Side-chain swaps in a minibinder against a TetR-family protein

The target is the transcriptional regulator TetR C-terminal Proteobacteria type domain-containing protein from Stagnimonas aquatica.

Target sequence: MVVNGCERFLRNVAIPTSIEGDLESTLRAFGLRFFKLFTDPNGVRLMRAIIAEATRFPALAQQFYDNGPKRARQQLAAFFAHCHAGGHMHAPDPDFAAIQFITLMKGHCQFRSLFGLSPLALTITPHAFVEQAVRLFLYGCQPPATPNKKPARSRS

Starting 64-residue minibinder: MSELDEEAARLSGFFGGIKPEHFKILIERARDTDPELFEVAKKVARFSAERNGDEELLEWLRRQ

Predicted structure:
């Protein structure tokens, strides 16, 4: 039986299906694997080649997207839906949250890599980049706090 | 297996949904313009073809 590239991609990236330890640690581990994939020099060469051919060969672009990025997004969205339902994060639109997480892990680094530049400034490591990106994401997905924007002792 | 072979195997998961005709397009365009892309694209295509049992693509790749 032929195993499609989407199934192999999902296994290689190990998209989370459950929280292991805590949510931040789970996302940092996954985010680092994702970051390394997007900044791999030969992966970037292939990506540039696909981009260069995409408008002449739209089926290439669609096939690539459907078999990698789309499947990764869908599986991550399912994980975020589970986390939201369990109260671990606020993600009422899990598909949107998955898109934003993936975007943050790629960050400016993929953009620089596509131009043949170093993905990161010399002052930040991949671990530090991923850690900061994950913290930003989770801050934006914090469950609602106990409501009261005006303290019991307002100015009177 | 060489370090390029290991890398190509990992990349073939991400790029492995590309059809044989599209691999050929990418490889043919790289042949004269980007030797490093040419080599990595051939190896990624080979791992994809081996997984899929695509003997026609494997034979085509041998000629490149």
């Amino acid at each position: 039986m032929v195993v499609n590239g989407c199934e192999r991609f999902l296994r290689n990236v190990a998209i989370p299906t459950s929280i292991e330890g805590d949510l931040e640690s789970t996302l940092r581990a996954f985010g680092l694997r994702f970051f390394k994939l997007f900044t791999d020099p030969n992966g970037v060469r292939l990506m540039r080649a696909i981009i260069a051919e995409a408008t002449r060969f739209p089926a290439l672009a669609q096939q690539f997207y459907d078999n990698g990025p789309k499947r990764a997004r869908q599986q991550l969205a399912a994980f975020f839906a589970h986390c939201h339902a369990g109260g671990h994060m606020h993600a009422p639109d899990p598909d949107f949250a998955a898109i934003q997480f993936i975007t943050l892990m790629k960050g400016h680094c993929q953009f620089r890599s596509l131009f043949g530049l170093s993905p990161l400034a010399l002052t930040i490591t991949p671990h530090a980049f991923v850690e900061q990106a994950v913290r930003l994401f989770l801050y934006g997905c914090q469950p609602p706090a106990t409501p009261n924007k005006k303290p019991a002792r307002s100015r009177s | 297996m060489s370090e390029l072979d290991e890398e190509a195997a990992r990349l073939s998961g991400f790029f492995g949904g590309i059809k044989p005709e599209h691999f050929k397009i990418l490889i043919e365009r790289a042949r004269d313009t980007d030797p490093e892309l040419f080599e990595v694209a051939k190896k990624v295509a080979r791992f994809s073809a081996e997984r899929n049992g695509d003997e026609e693509l494997l034979e085509w790749l041998r000629r490149q």

However plausible they look, the structures and binding effects here are all predictions, not measurements.

The first mutant, L26I, left predicted binding essentially unchanged from the starting design. In the binder's second helix, L26 had rested against the target's A49 and I50, whereas isoleucine kept only A49. Binder H22 gained contact with target F57 but lost its hydrogen bond to Q63, and binder N52 left target V2. These shifts apparently amounted to little, and the starting design remained the baseline, meaning the best design so far and the parent of the next mutant.

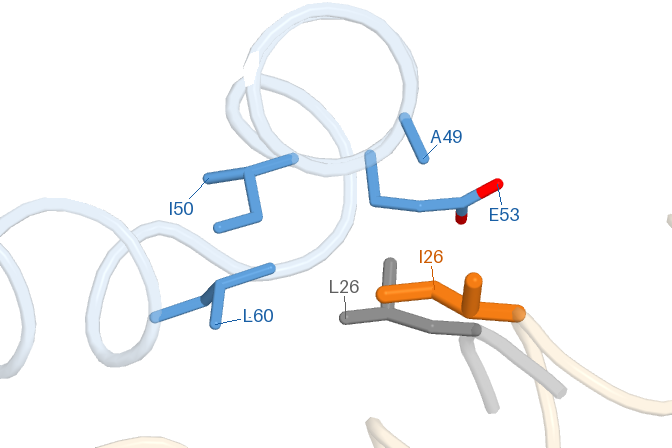
L26I, with the old side chain in gray, the new one in orange, and target A49, I50, E53 and L60 in blue. Throughout, dashed lines are the polar contacts of just the one model drawn; some don't hold up in repeat predictions, and the text doesn't count them.

The double mutant I25M/D34P underperformed badly in silico. Binder I25, in helix 2, had lain against target F57, while the loop residue D34 only grazed target R45. The mutant could not be placed reliably on the target. Proline may have strained the loop, or methionine may have fitted poorly, but the effects could not be separated.

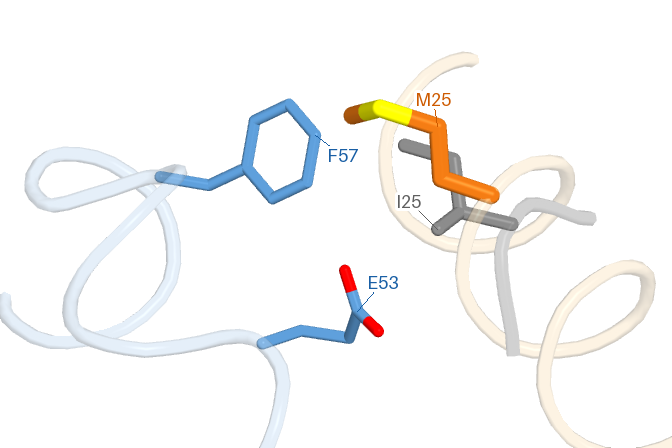
I25M beside target E53 and F57.

D34N was computed to be about neutral and was not kept. The binder's aspartate had been marginally in reach of target R45, and asparagine found no consistent partner, suggesting that this loop's negative charge contributed little.

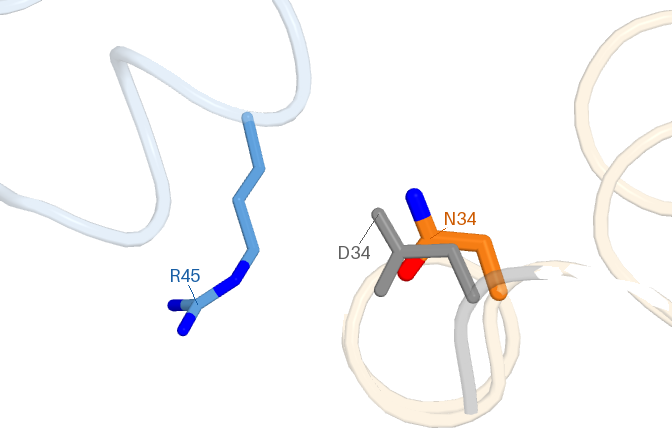
D34N near target R45.

L11F was predicted to diminish binding. In the binder's first helix, L11 had sat against target N42 and G43, and phenylalanine gave no dependable binding mode. A glycine lets a neighboring side chain come close to the backbone, so there may have been room for leucine but not for a rigid ring.

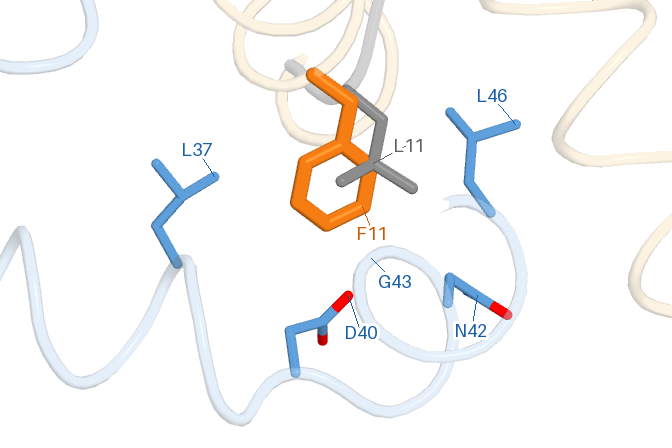
L11F among target L37, D40, N42, G43 and L46.

With A41R, predicted binding was sharply reduced. Binder A41, in helix 3, had only brushed target L46, and the mutant's position on the target was uncertain. A long, charged side chain probably could not be accommodated there, a reminder that little contact need not mean free space.

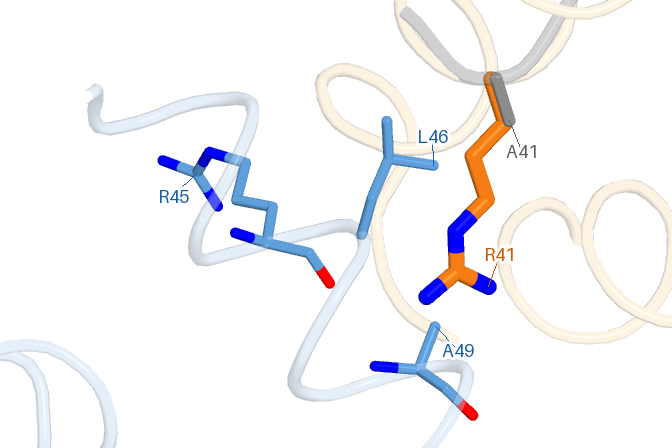
A41R overlaid on the baseline pose, with target R45, L46 and A49.

L4P/V40E was computed to be unfavorable. Binder V40, in helix 3, had leaned on target N42, which L4 in helix 1 scarcely reached. No trustworthy complex emerged. Proline can disrupt a helix and glutamate is costly to bury, so either swap could have been responsible.

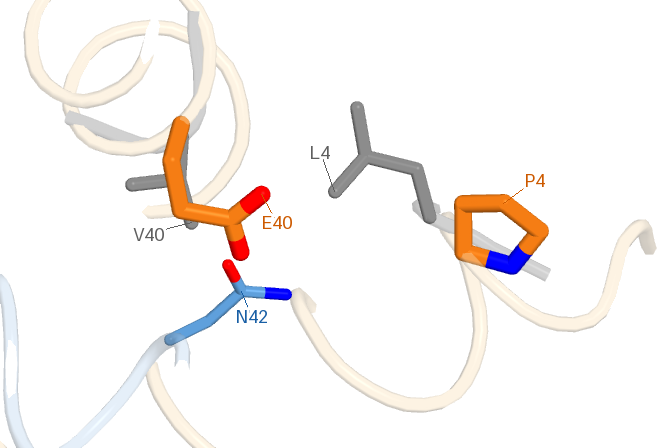
L4P and V40E around target N42.

L26R was predicted to diminish binding severely. The binder's leucine had covered the nonpolar side chains of target A49 and I50, and arginine yielded no well-defined arrangement. That patch likely offered little compensation for taking a charge out of water.

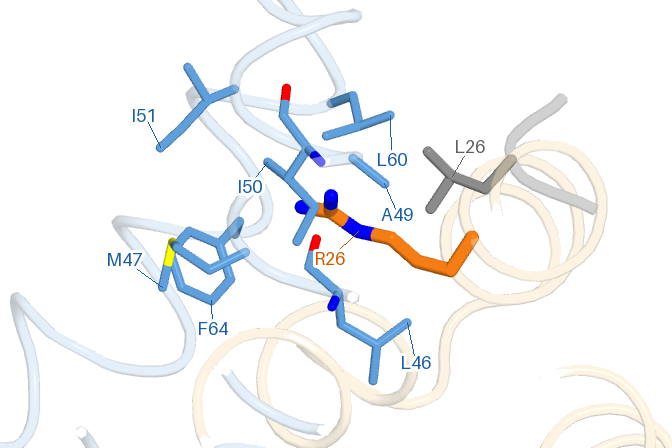
L26R superimposed on the baseline pose, with target L46, M47, A49, I50, I51, L60 and F64.

L26N also underperformed by a wide margin in silico, with no reliable fit to inspect. Asparagine is close to leucine in size, so its polar amide, facing target A49 and I50, was a likelier problem than bulk.

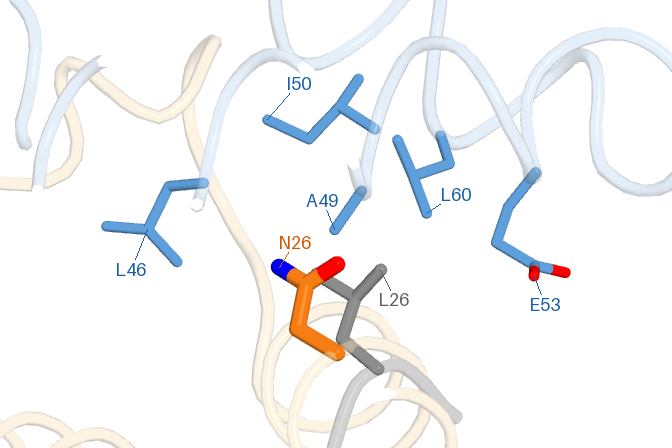
L26N laid over the baseline pose, with target L46, A49, I50, E53 and L60.

Predicted binding was reduced by L37Q. The binder's L37, in helix 3, had nestled against target R45, L46 and A49. The mutant had no clear placement, but an amide would plausibly be a poor partner for leucine, alanine and the hydrocarbon stem of arginine.

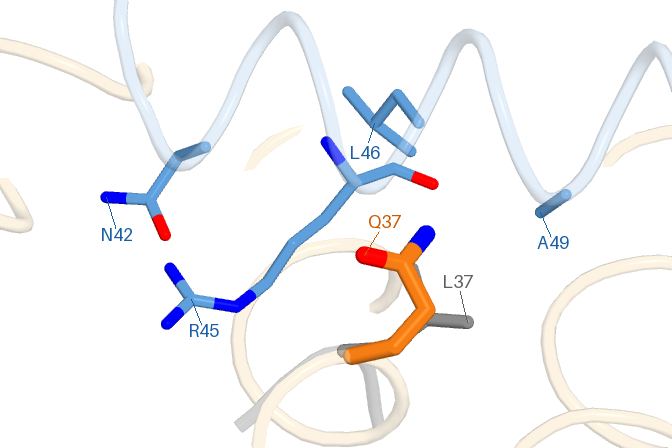
Binder L37Q with target N42, R45, L46 and A49.

L26Y was computed to be highly unfavorable. The binder's packing against target A49 and I50 gave way to an unresolved binding mode. Since isoleucine was tolerated while arginine, asparagine and tyrosine were not, this site seemed to need both modest size and aliphatic character.

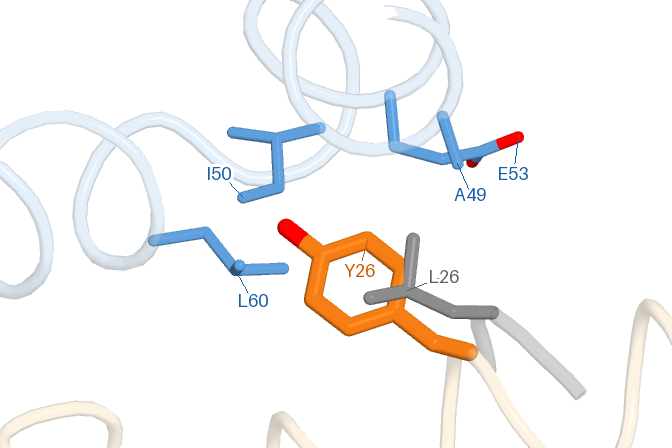
L26Y facing target A49, I50, E53 and L60.

The F15H mutant greatly underperformed the baseline in silico. Binder F15, in helix 1, had occupied a hydrophobic hollow formed by target G43, L46, M47, I50 and F64. Histidine produced no credible complex, probably because its smaller, more polar ring could not replace that packing.

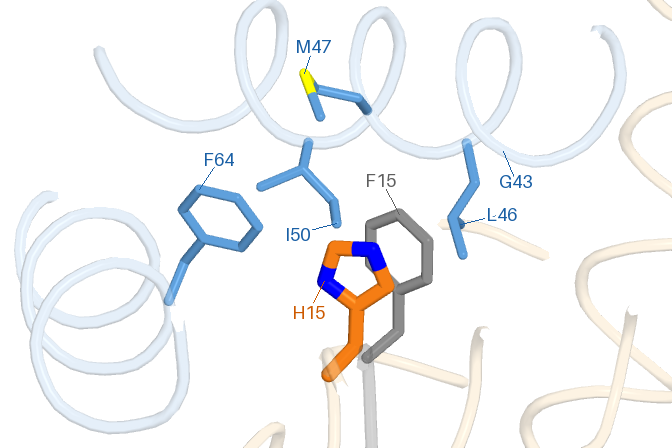
F15H surrounded by target G43, L46, M47, I50 and F64.

L37M was predicted to diminish binding, and it left the binder's placement in doubt. Methionine is nonpolar, so polarity alone could not explain both results at this position. Like glutamine, it is longer and more flexible than leucine, whose compact, branched shape may have better suited target R45, L46 and A49.

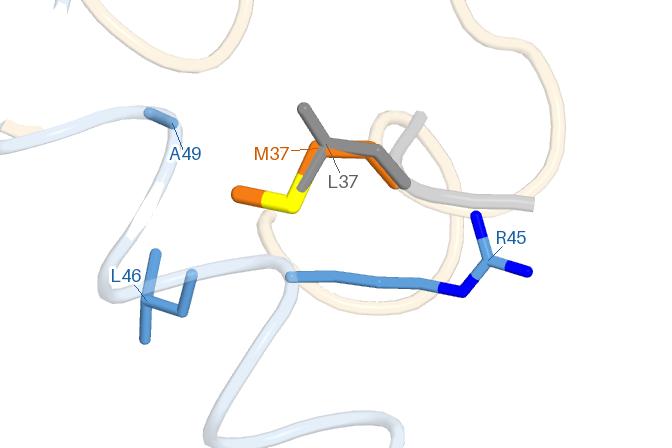
Binder L37M against target R45, L46 and A49.

V40I outperformed the starting design in silico and became the baseline. Valine had touched target N42, and isoleucine kept that contact while also reaching L46. Its extra carbon plausibly extended the hydrophobic packing of helix 3. Binder R51 also no longer sat near the like-charged target R8, which may have helped.

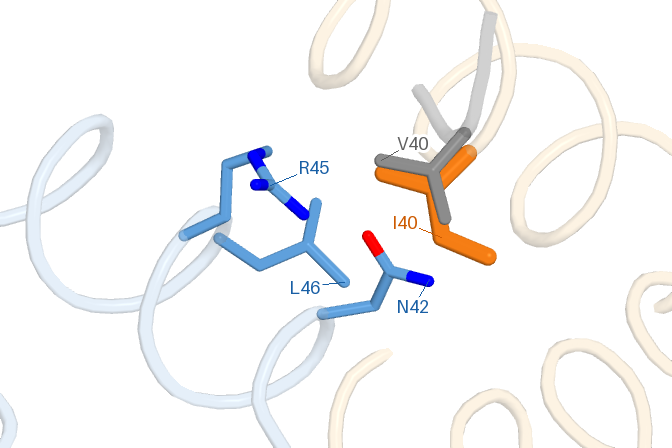
V40I alongside target N42, R45 and L46.

On this baseline, F14L was computed to be unfavorable. Binder F14, in helix 1, now lay against target L37, F38, F64, G68 and P69. Leucine retained L37, F38 and F64 and picked up F9 but lost G68 and P69, suggesting that a ring was needed to span the site. Binder R51 also returned to the vicinity of target R8.

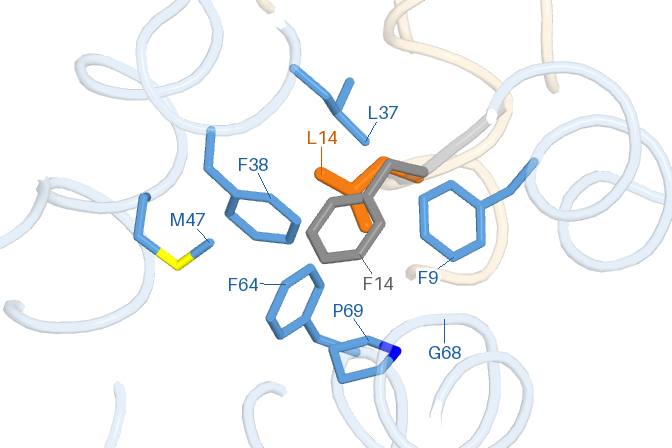
F14L with target F9, L37, F38, M47, F64, G68 and P69.

Predicted binding was reduced for R10L/I40V, so the baseline kept R10 and I40. In helix 1, binder R10 had only skimmed target N12 and D40, whereas leucine settled against target V13 and L37. The return to valine gave up target L46. Elsewhere, binder F14 gained target M47 and binder D34 formed a salt bridge with target R45, while binder E7 and L11 lost their packing with target N42 and G43, respectively. Undoing V40I probably contributed, but R10L was never tested alone on this baseline.

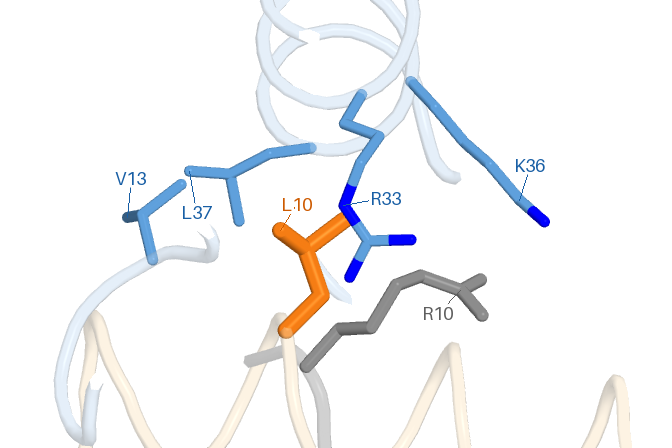
R10L, with the old binder laid onto the new pose, near target V13, R33, K36 and L37.

G13P/F14Y was predicted to boost binding, and both swaps joined I40 in the baseline. Near the end of helix 1, binder G13 had hardly met target F9 and N12, but proline packed against F9. Tyrosine preserved the phenylalanine's contacts with target L37, F38, F64, G68 and P69. Proline's added nonpolar surface and rigidity could have helped, as could tyrosine's hydroxyl, but neither swap was tried separately.

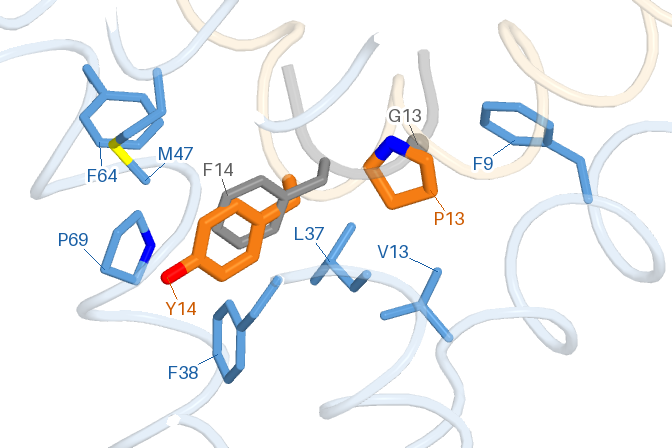
G13P and F14Y with target F9, V13, L37, F38, M47, F64 and P69.

With E7N, predicted binding was improved, and the swap was kept. In helix 1, binder E7 had packed against target D40 and N42 and hydrogen-bonded to N42, placing its negative charge beside that of D40. Asparagine gave up the packing but hydrogen-bonded to both residues. The likely benefit was that a neutral amide could donate a hydrogen bond to the carboxylate that had repelled glutamate.

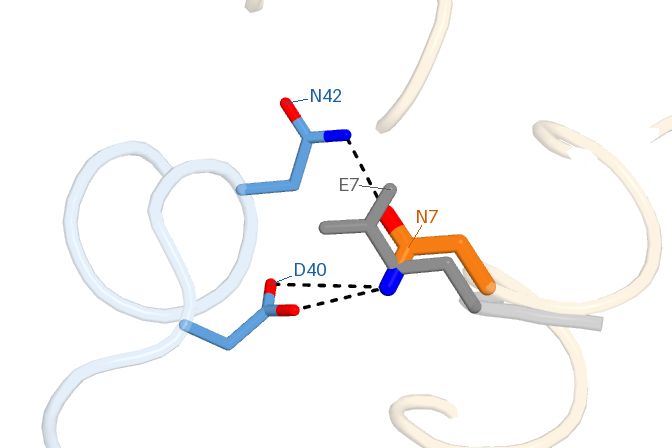
E7N next to target D40 and N42.

The best design overall carried E7N/G13P/F14Y/V40I. It far outperformed the starting design in silico, and its interface was modelled with confidence.

Final sequence: MSELDENAARLSPYFGGIKPEHFKILIERARDTDPELFEIAKKVARFSAERNGDEELLEWLRRQ

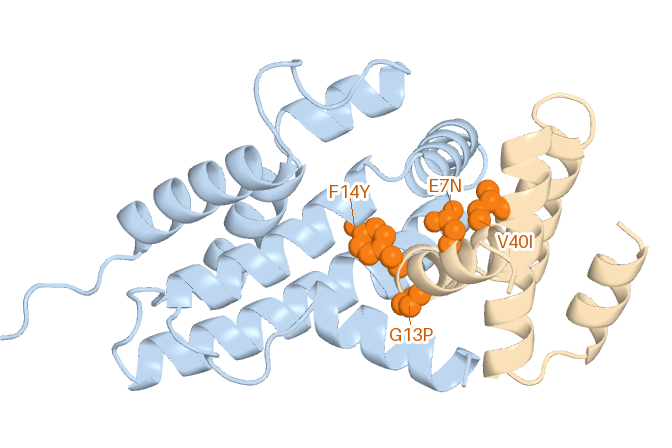
The final complex, with the target in pale blue, the binder in pale orange, and side chains changed from the start as orange spheres.

Against this target, the predictions favored a closely fitted hydrophobic center. That meant phenylalanine at binder position 15 for the hollow around target M47, I50 and F64, and an aromatic ring at 14 reaching target G68 and P69, with the Y14 and P13 pairing doing best. Around these, they preferred medium-sized aliphatic side chains: leucine at 11 over target G43, leucine or isoleucine at 26 by target A49, and leucine at 37 and isoleucine at 40 on target L46.

At the rim, the models favored a neutral hydrogen-bonding residue at binder position 7, facing target D40 and N42. Salt bridges from binder R29 to target E53 and from binder E36 to target R45 persisted, as did packing by binder I18, K19, H22 and I25, though none of these positions was tested alone. The predictions argued against an acid beside target D40, polar or charged side chains at binder positions 15, 26 and 37, methionine at 37, arginine at 41, and aromatic bulk at 11 or 26.